# Designing a minibinder against a ketosteroid isomerase-like protein from Arcicella

An arginine, with its long, positively charged side chain, sits in a loop of the ketosteroid isomerase-like protein from Arcicella. The target site also includes a serine- and glycine-rich stretch, a loop aspartate and a lysine on a strand. All structures and binding outcomes described here were computed rather than measured.

Target sequence: MKTLLILGTILLGTITMSQAQTDDEAKVAAAVETFRKAVVDADKATLEKILDDDLSYGHSGGSLEGKAHLIETLMNGDSDFKTMDLTEQTIKIFGNTAIVRHKLYAETNNRNVPATVKLGILLVFQKTKKEWKLIARQAVKI

Starting binder, a 69-residue minibinder: SLTPAELRYYKENPEFRKQVSPILKQMEKLRKLYQKYVEQLGPGSPEAKAVAEQLEALERQLNIVKRNF

Initially, the binder's second helix lay against target Asn110, Val113 and Ala115 and hydrogen-bonded to target Ser60, Gly61 and Ser63. The following loop rested on target Asp78 and Ser79, and the third helix formed salt bridges with target Asp78 and Arg111. Each trial mutated the best design so far and was compared with it.

1. Gly42→Tyr was predicted to impair binding. This loop glycine had only grazed target His59 and Ser63, and the variant could not be placed reliably. The loop may need glycine's flexibility or lack room for a ring.

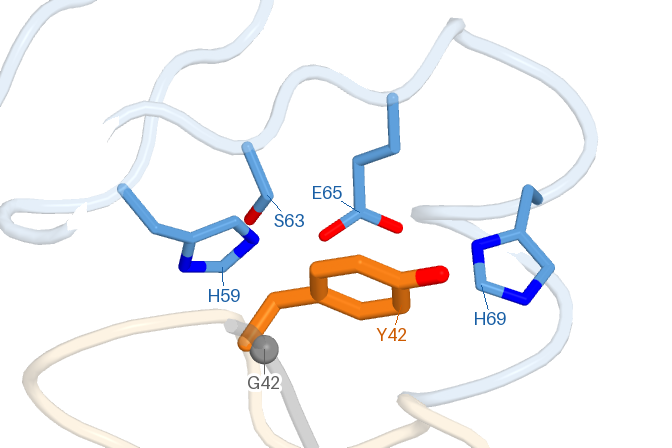
Gly42→Tyr overlaid on the earlier pose near target His59 and Ser63, with the old side chain gray, the new one orange and target residues blue. Only one of the repeated predictions is pictured each time, with dashes for its possible hydrogen bonds; some don't hold up in repeat predictions, and the text doesn't count them.

2. Glu39→Lys ranked lower. The glutamate, in the second helix, had hydrogen-bonded to target Ser60, whereas the variant had no dependable pose. A positive charge was plausibly unwelcome near target Lys141.

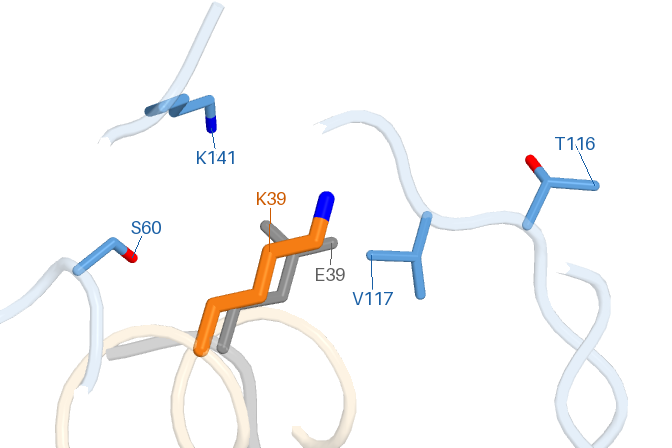
Glu39→Lys overlaid on the earlier pose, with target Ser60 and Lys141.

3. Tyr34→His/Gln40→Met ranked higher and was carried forward. In the second helix, histidine kept the tyrosine's packing on target Asn110 and Val113, while methionine gave up the glutamine's hydrogen bonds to target Gly61 and Ser63. Binder Arg31 and Gln35 loosened their contacts, but Lys49 and Glu53 engaged target Arg111, and Leu55 reached target Val113. The gain may reflect this closer third helix, though neither mutation could be credited alone.

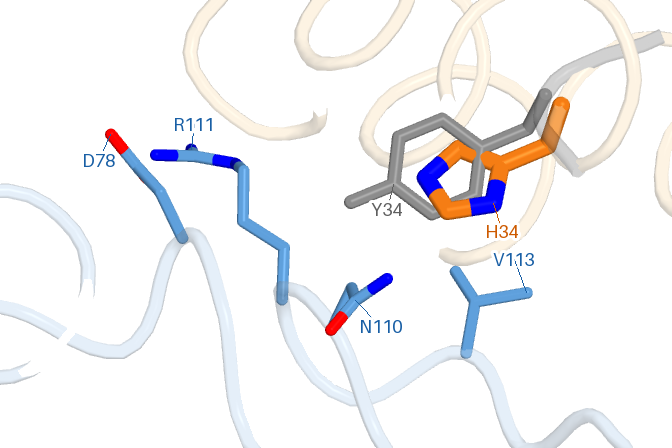
Tyr34→His, with target Asn110, Arg111 and Val113.

4. Arg31→Lys/Glu39→Asp was predicted to improve binding and was retained. Lysine, in the second helix, packed on target Val113, which arginine had by then only brushed. Aspartate preserved the glutamate's backbone bond to target Gly61 and salt bridge with Lys141, adding hydrogen bonds to target Ser60 and Ser63. The shorter acid may have fitted more snugly, although either mutation could have contributed.

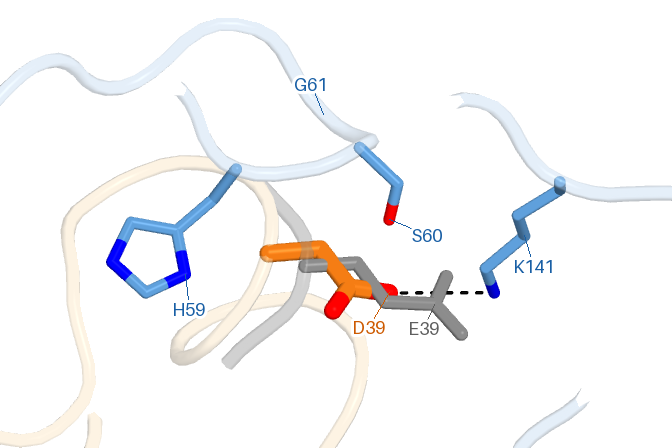
Glu39→Asp, with target Ser60, Gly61 and Lys141.

5. Leu55→Tyr ranked higher, giving a new best design so far. From the third helix, leucine had packed on target Val113, and tyrosine also covered Pro114. Aromatic rings stack well against proline, which probably accounted for the gain.

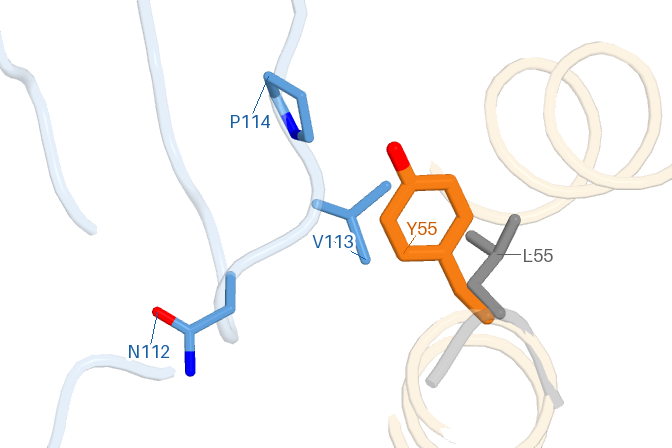
Leu55→Tyr, with target Val113 and Pro114.

6. Arg8→Glu left predicted binding essentially unchanged and was not adopted. Neither side chain made lasting contact with the target from this first-helix position.

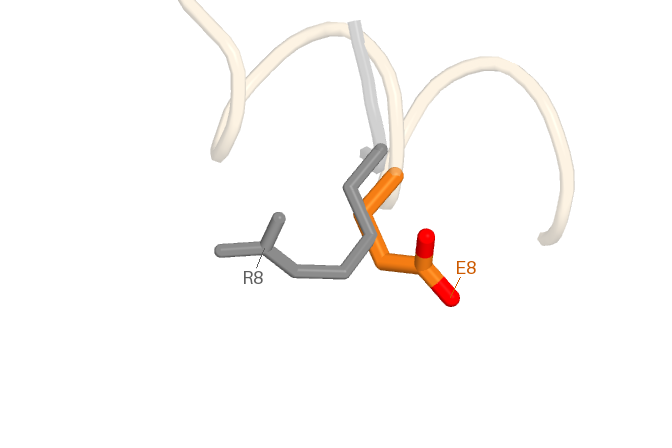
Arg8→Glu, with no target residue near enough to draw.

7. Asp39→Thr/Lys49→Phe was predicted to impair binding severely. The aspartate had bonded to target Ser60 through Ser63 and paired with Lys141. The lysine, in the third helix, had paired with target Asp78 while packing on Arg111, despite their like charges. No reliable pose remained, perhaps because neither replacement could form a salt bridge.

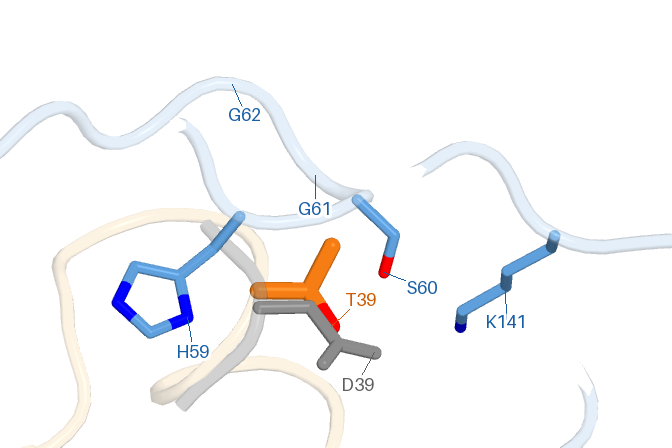
Asp39→Thr overlaid on the earlier pose, with target Ser60, Gly61 and Lys141.

8. Lys31→Arg/Lys49→Leu ranked far lower. Arginine only skimmed target Val113 and Pro114, where lysine had packed, and leucine rested on target Asp78 without offsetting its charge. The binder shifted, and its Asp39 lost bonds to target Ser60 and Gly61. The shares of the two mutations could not be separated.

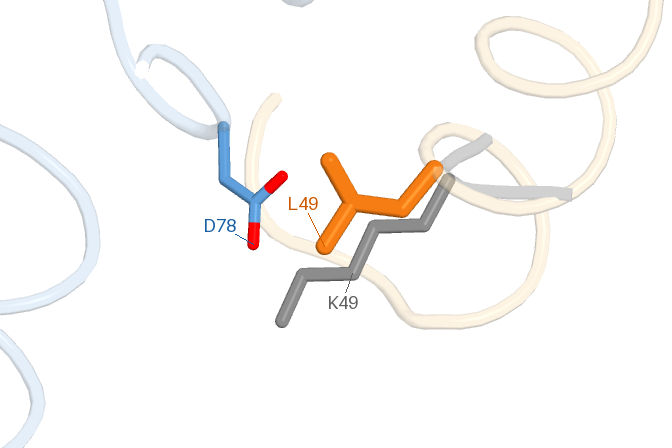
Lys49→Leu beside target Asp78, with the old binder overlaid on the new pose.

9. Asn68→Lys was predicted to improve binding and was kept. This position, at the end of the third helix, had no persistent target contact before or after, so the contacts did not explain the gain.

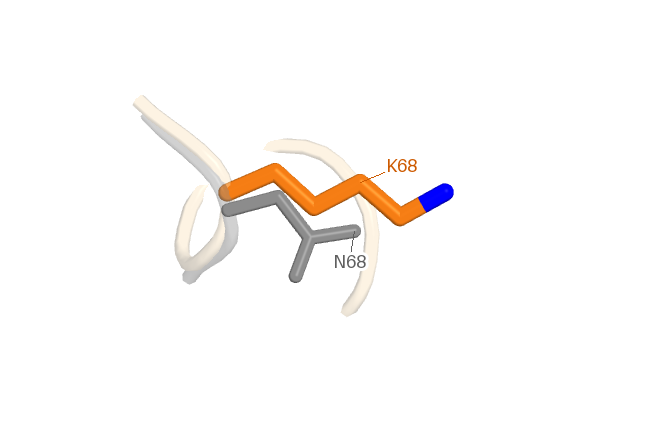
Asn68→Lys, with no target residue near enough to draw.

10. Glu53→Asp/Ile64→Glu ranked higher and became the best design so far. Glu53 had by then been only glancing off target Arg111, whereas aspartate formed a salt bridge with it. Binder position 64, also in the third helix, stayed clear of the target, and Asp39 lost its bond to target Ser63. The new bridge was a plausible cause, but was not tested alone.

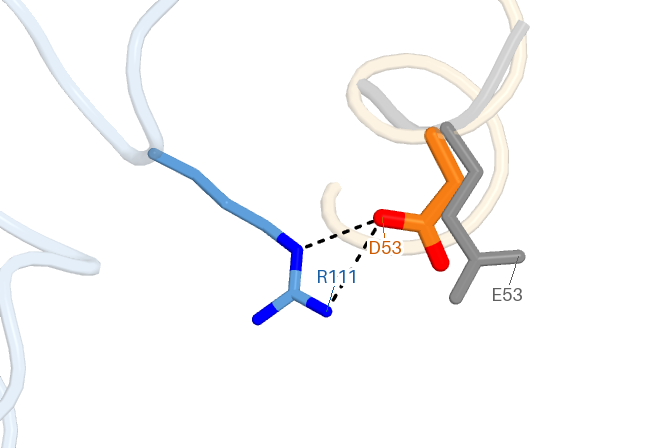
Glu53→Asp, with target Arg111.

11. Gly44→Pro/Tyr55→Met ranked far lower. The binder adopted a different pose, with the loop proline against target His59, where glycine had lightly touched Thr73 and Asp78. Methionine retained target Val113 but lost Pro114. A stiffened loop, the missing ring or both may have been responsible.

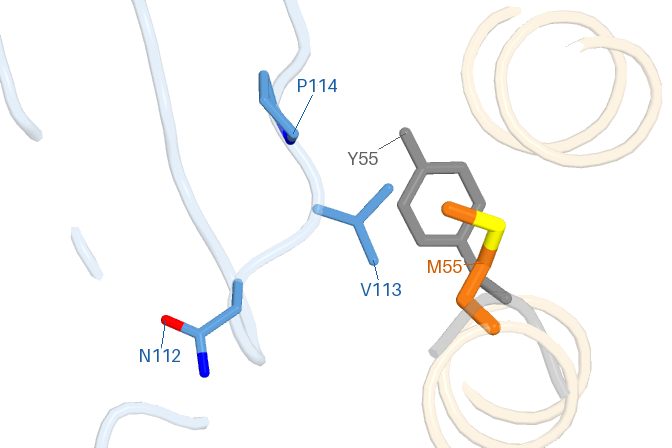
Tyr55→Met, with target Val113 and Pro114.

12. Ala52→Phe was predicted to impair binding greatly. Alanine had packed on target Arg111 from the third helix, and the variant found no convincing placement. Such a close approach probably left no space for a phenyl ring.

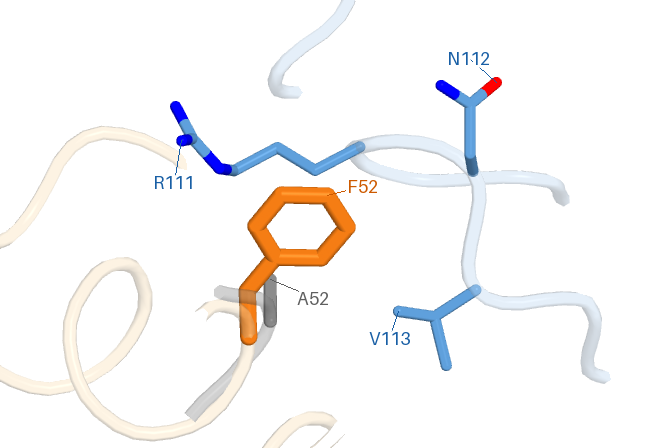
Ala52→Phe, with target Arg111, Asn112 and Val113.

13. Gln35→Glu ranked lower. This second-helix glutamine had lain loosely by target Thr108, Asn110, Ala115 and Val117. Glutamate packed on Ala115, but binder Asp39 lost its bond to target Gly62 and binder Pro43 left target Thr73. A charge may have been poorly suited to this uncharged patch.

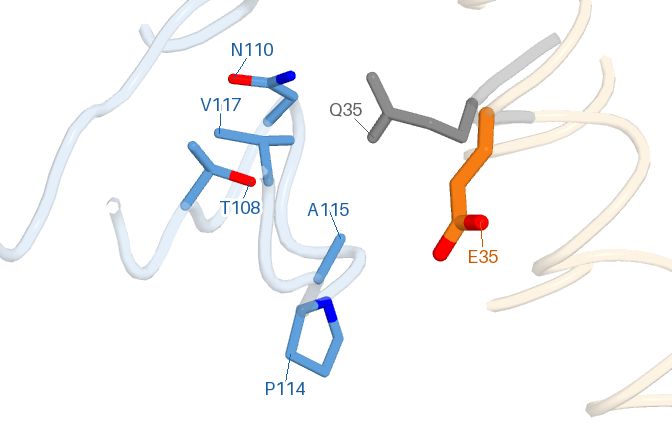
Gln35→Glu, with target Thr108, Asn110, Ala115 and Val117.

14. Lys31→Asn/Lys49→Ala was predicted to impair binding. Asparagine still packed on target Val113 and hydrogen-bonded to the Pro114 backbone. Alanine stayed against target Arg111 but could not pair with Asp78, possibly the costlier change.

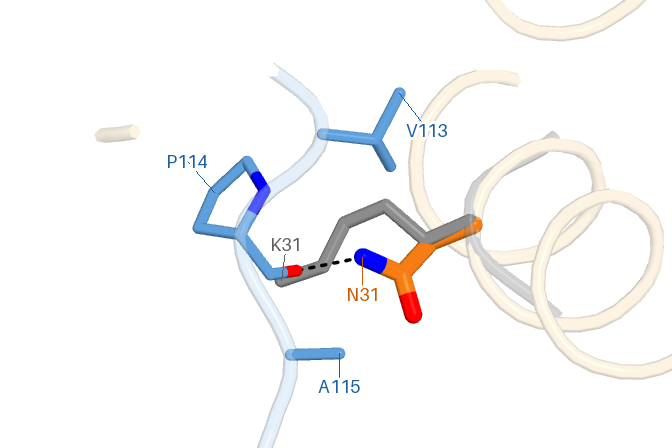
Lys31→Asn, with target Val113 and Pro114.

15. Leu41→Glu/Asp53→Ala ranked lower. At the end of the second helix, glutamate touched target Ser63 as faintly as leucine had. Alanine abandoned the salt bridge with target Arg111, and binder Lys49 lost its bridge to target Asp78. These losses may have mattered, as may the new charge at position 41.

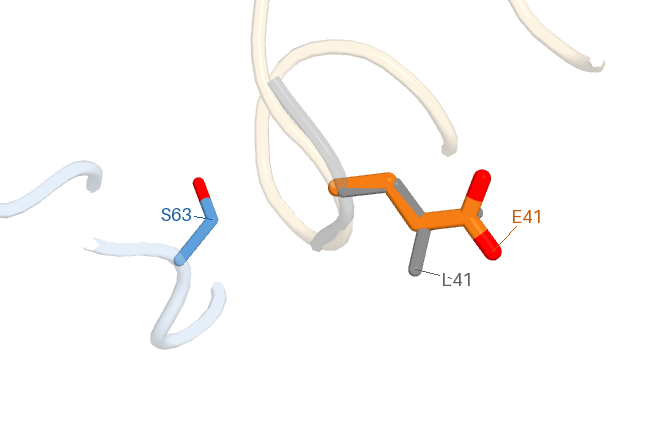
Leu41→Glu, with target Ser63.

16. With Met40→Asn, the design ranked far lower. Methionine had only skirted target Gly61, Gly62 and Ser63, and asparagine grazed Lys141 instead. The pose shifted, breaking the contacts of binder Lys31, His34 and Asp39 with target Val113, Asn110 and Ser60, respectively. The longer methionine, like the original glutamine, may have helped seat the helix.

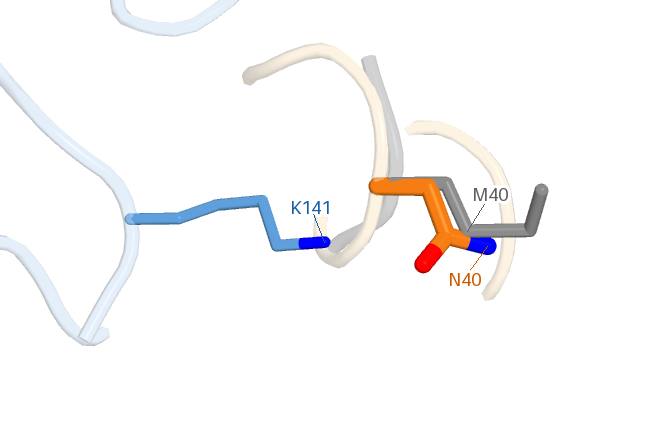
Met40→Asn beside target Lys141, with the old binder overlaid on the new pose.

17. Lys31→Ala/Leu41→Phe ranked about level and was set aside. Alanine largely withdrew from target Val113 and Pro114, and phenylalanine, like leucine, merely brushed Ser63. The salt bridges to target Asp78 and Arg111 disappeared, while binder Gln35 gained packing on target Val117 and Asp39 a bond to Ser63. Unless these gains compensated, the bridges were less essential than other trials suggested.

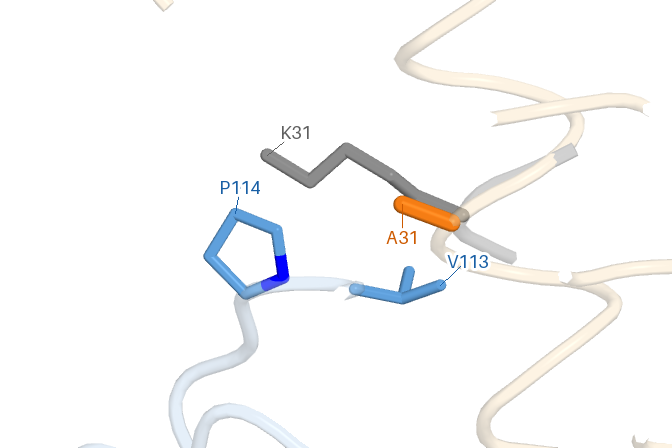
Lys31→Ala, with target Val113 and Pro114.

18. Asp39→Lys/Tyr55→Phe was predicted to impair binding markedly. Phenylalanine preserved the packing on target Val113 and Pro114. Lysine kept the backbone bond to target Gly61 but lost the links to Ser60, Gly62 and Lys141. Together with trial 2, this pointed to charge reversal as the likelier cause.

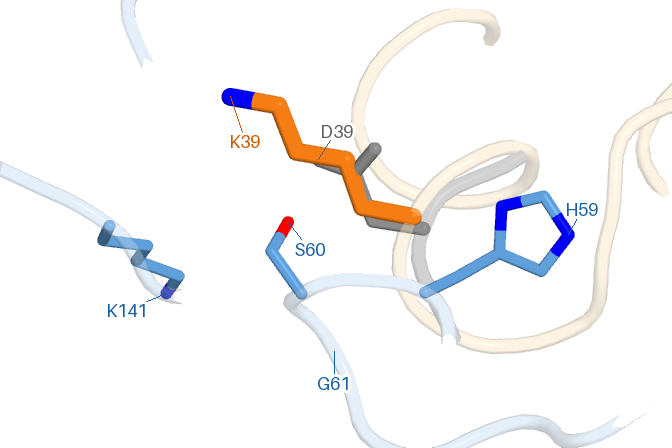
Asp39→Lys, with target Ser60, Gly61 and Lys141.

19. Pro43→Ala ranked far lower. The loop proline had nestled among target His59, Thr73, Asp78 and Ser79, whereas alanine rested on Ser79 and Asn110. Binder Asp39 and Gly42 also lost backbone bonds to target Gly62 and Ser63, respectively. Proline probably both filled this niche and held the loop in shape.

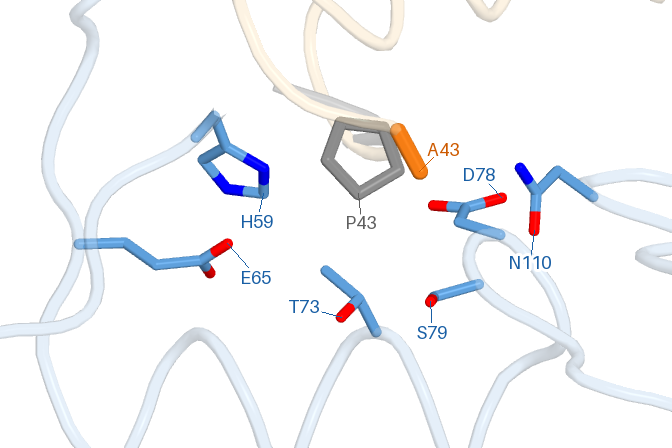
Pro43→Ala, with target His59, Thr73, Asp78, Ser79 and Asn110.

The best design overall came from trial 10 and carried Arg31→Lys/Tyr34→His/Glu39→Asp/Gln40→Met/Glu53→Asp/Leu55→Tyr/Ile64→Glu/Asn68→Lys. It ranked far higher than the start, with a confidently predicted interface.

Final binder sequence: SLTPAELRYYKENPEFRKQVSPILKQMEKLKKLHQKYVDMLGPGSPEAKAVADQYEALERQLNEVKRKF

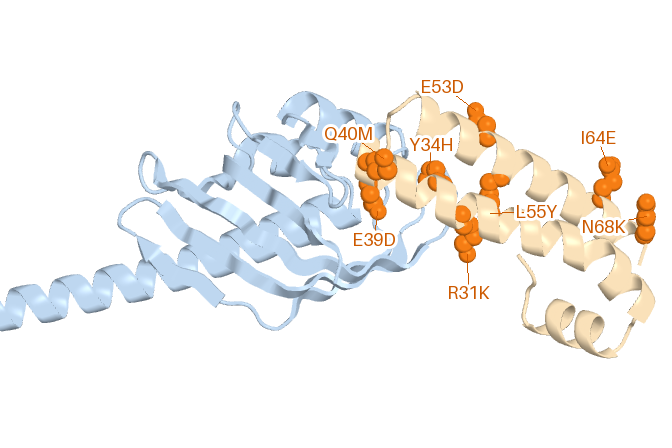
The final complex, with the target pale blue, the binder pale orange and side chains that differ from the start as orange spheres.

The predictions favored a binder with a short acid at position 39, reaching target Ser60 and Lys141, followed by a long side chain at 40, glycine at 42 and proline at 43. In the third helix, they favored a small residue at 52 against target Arg111 and an aromatic ring at 55 over target Val113 and Pro114. Lys49 and Asp53, paired with target Asp78 and Arg111, also appeared preferable, though they were only ever changed alongside other residues. Binder His34 and Lys31 completed the packing on the target loop from Asn110 to Pro114, with position 31 seemingly more tolerant. The predictions argued against a positive charge at binder position 39, an acid at 35, asparagine at 40, bulky rings at 42 or 52, and loss of the proline at 43.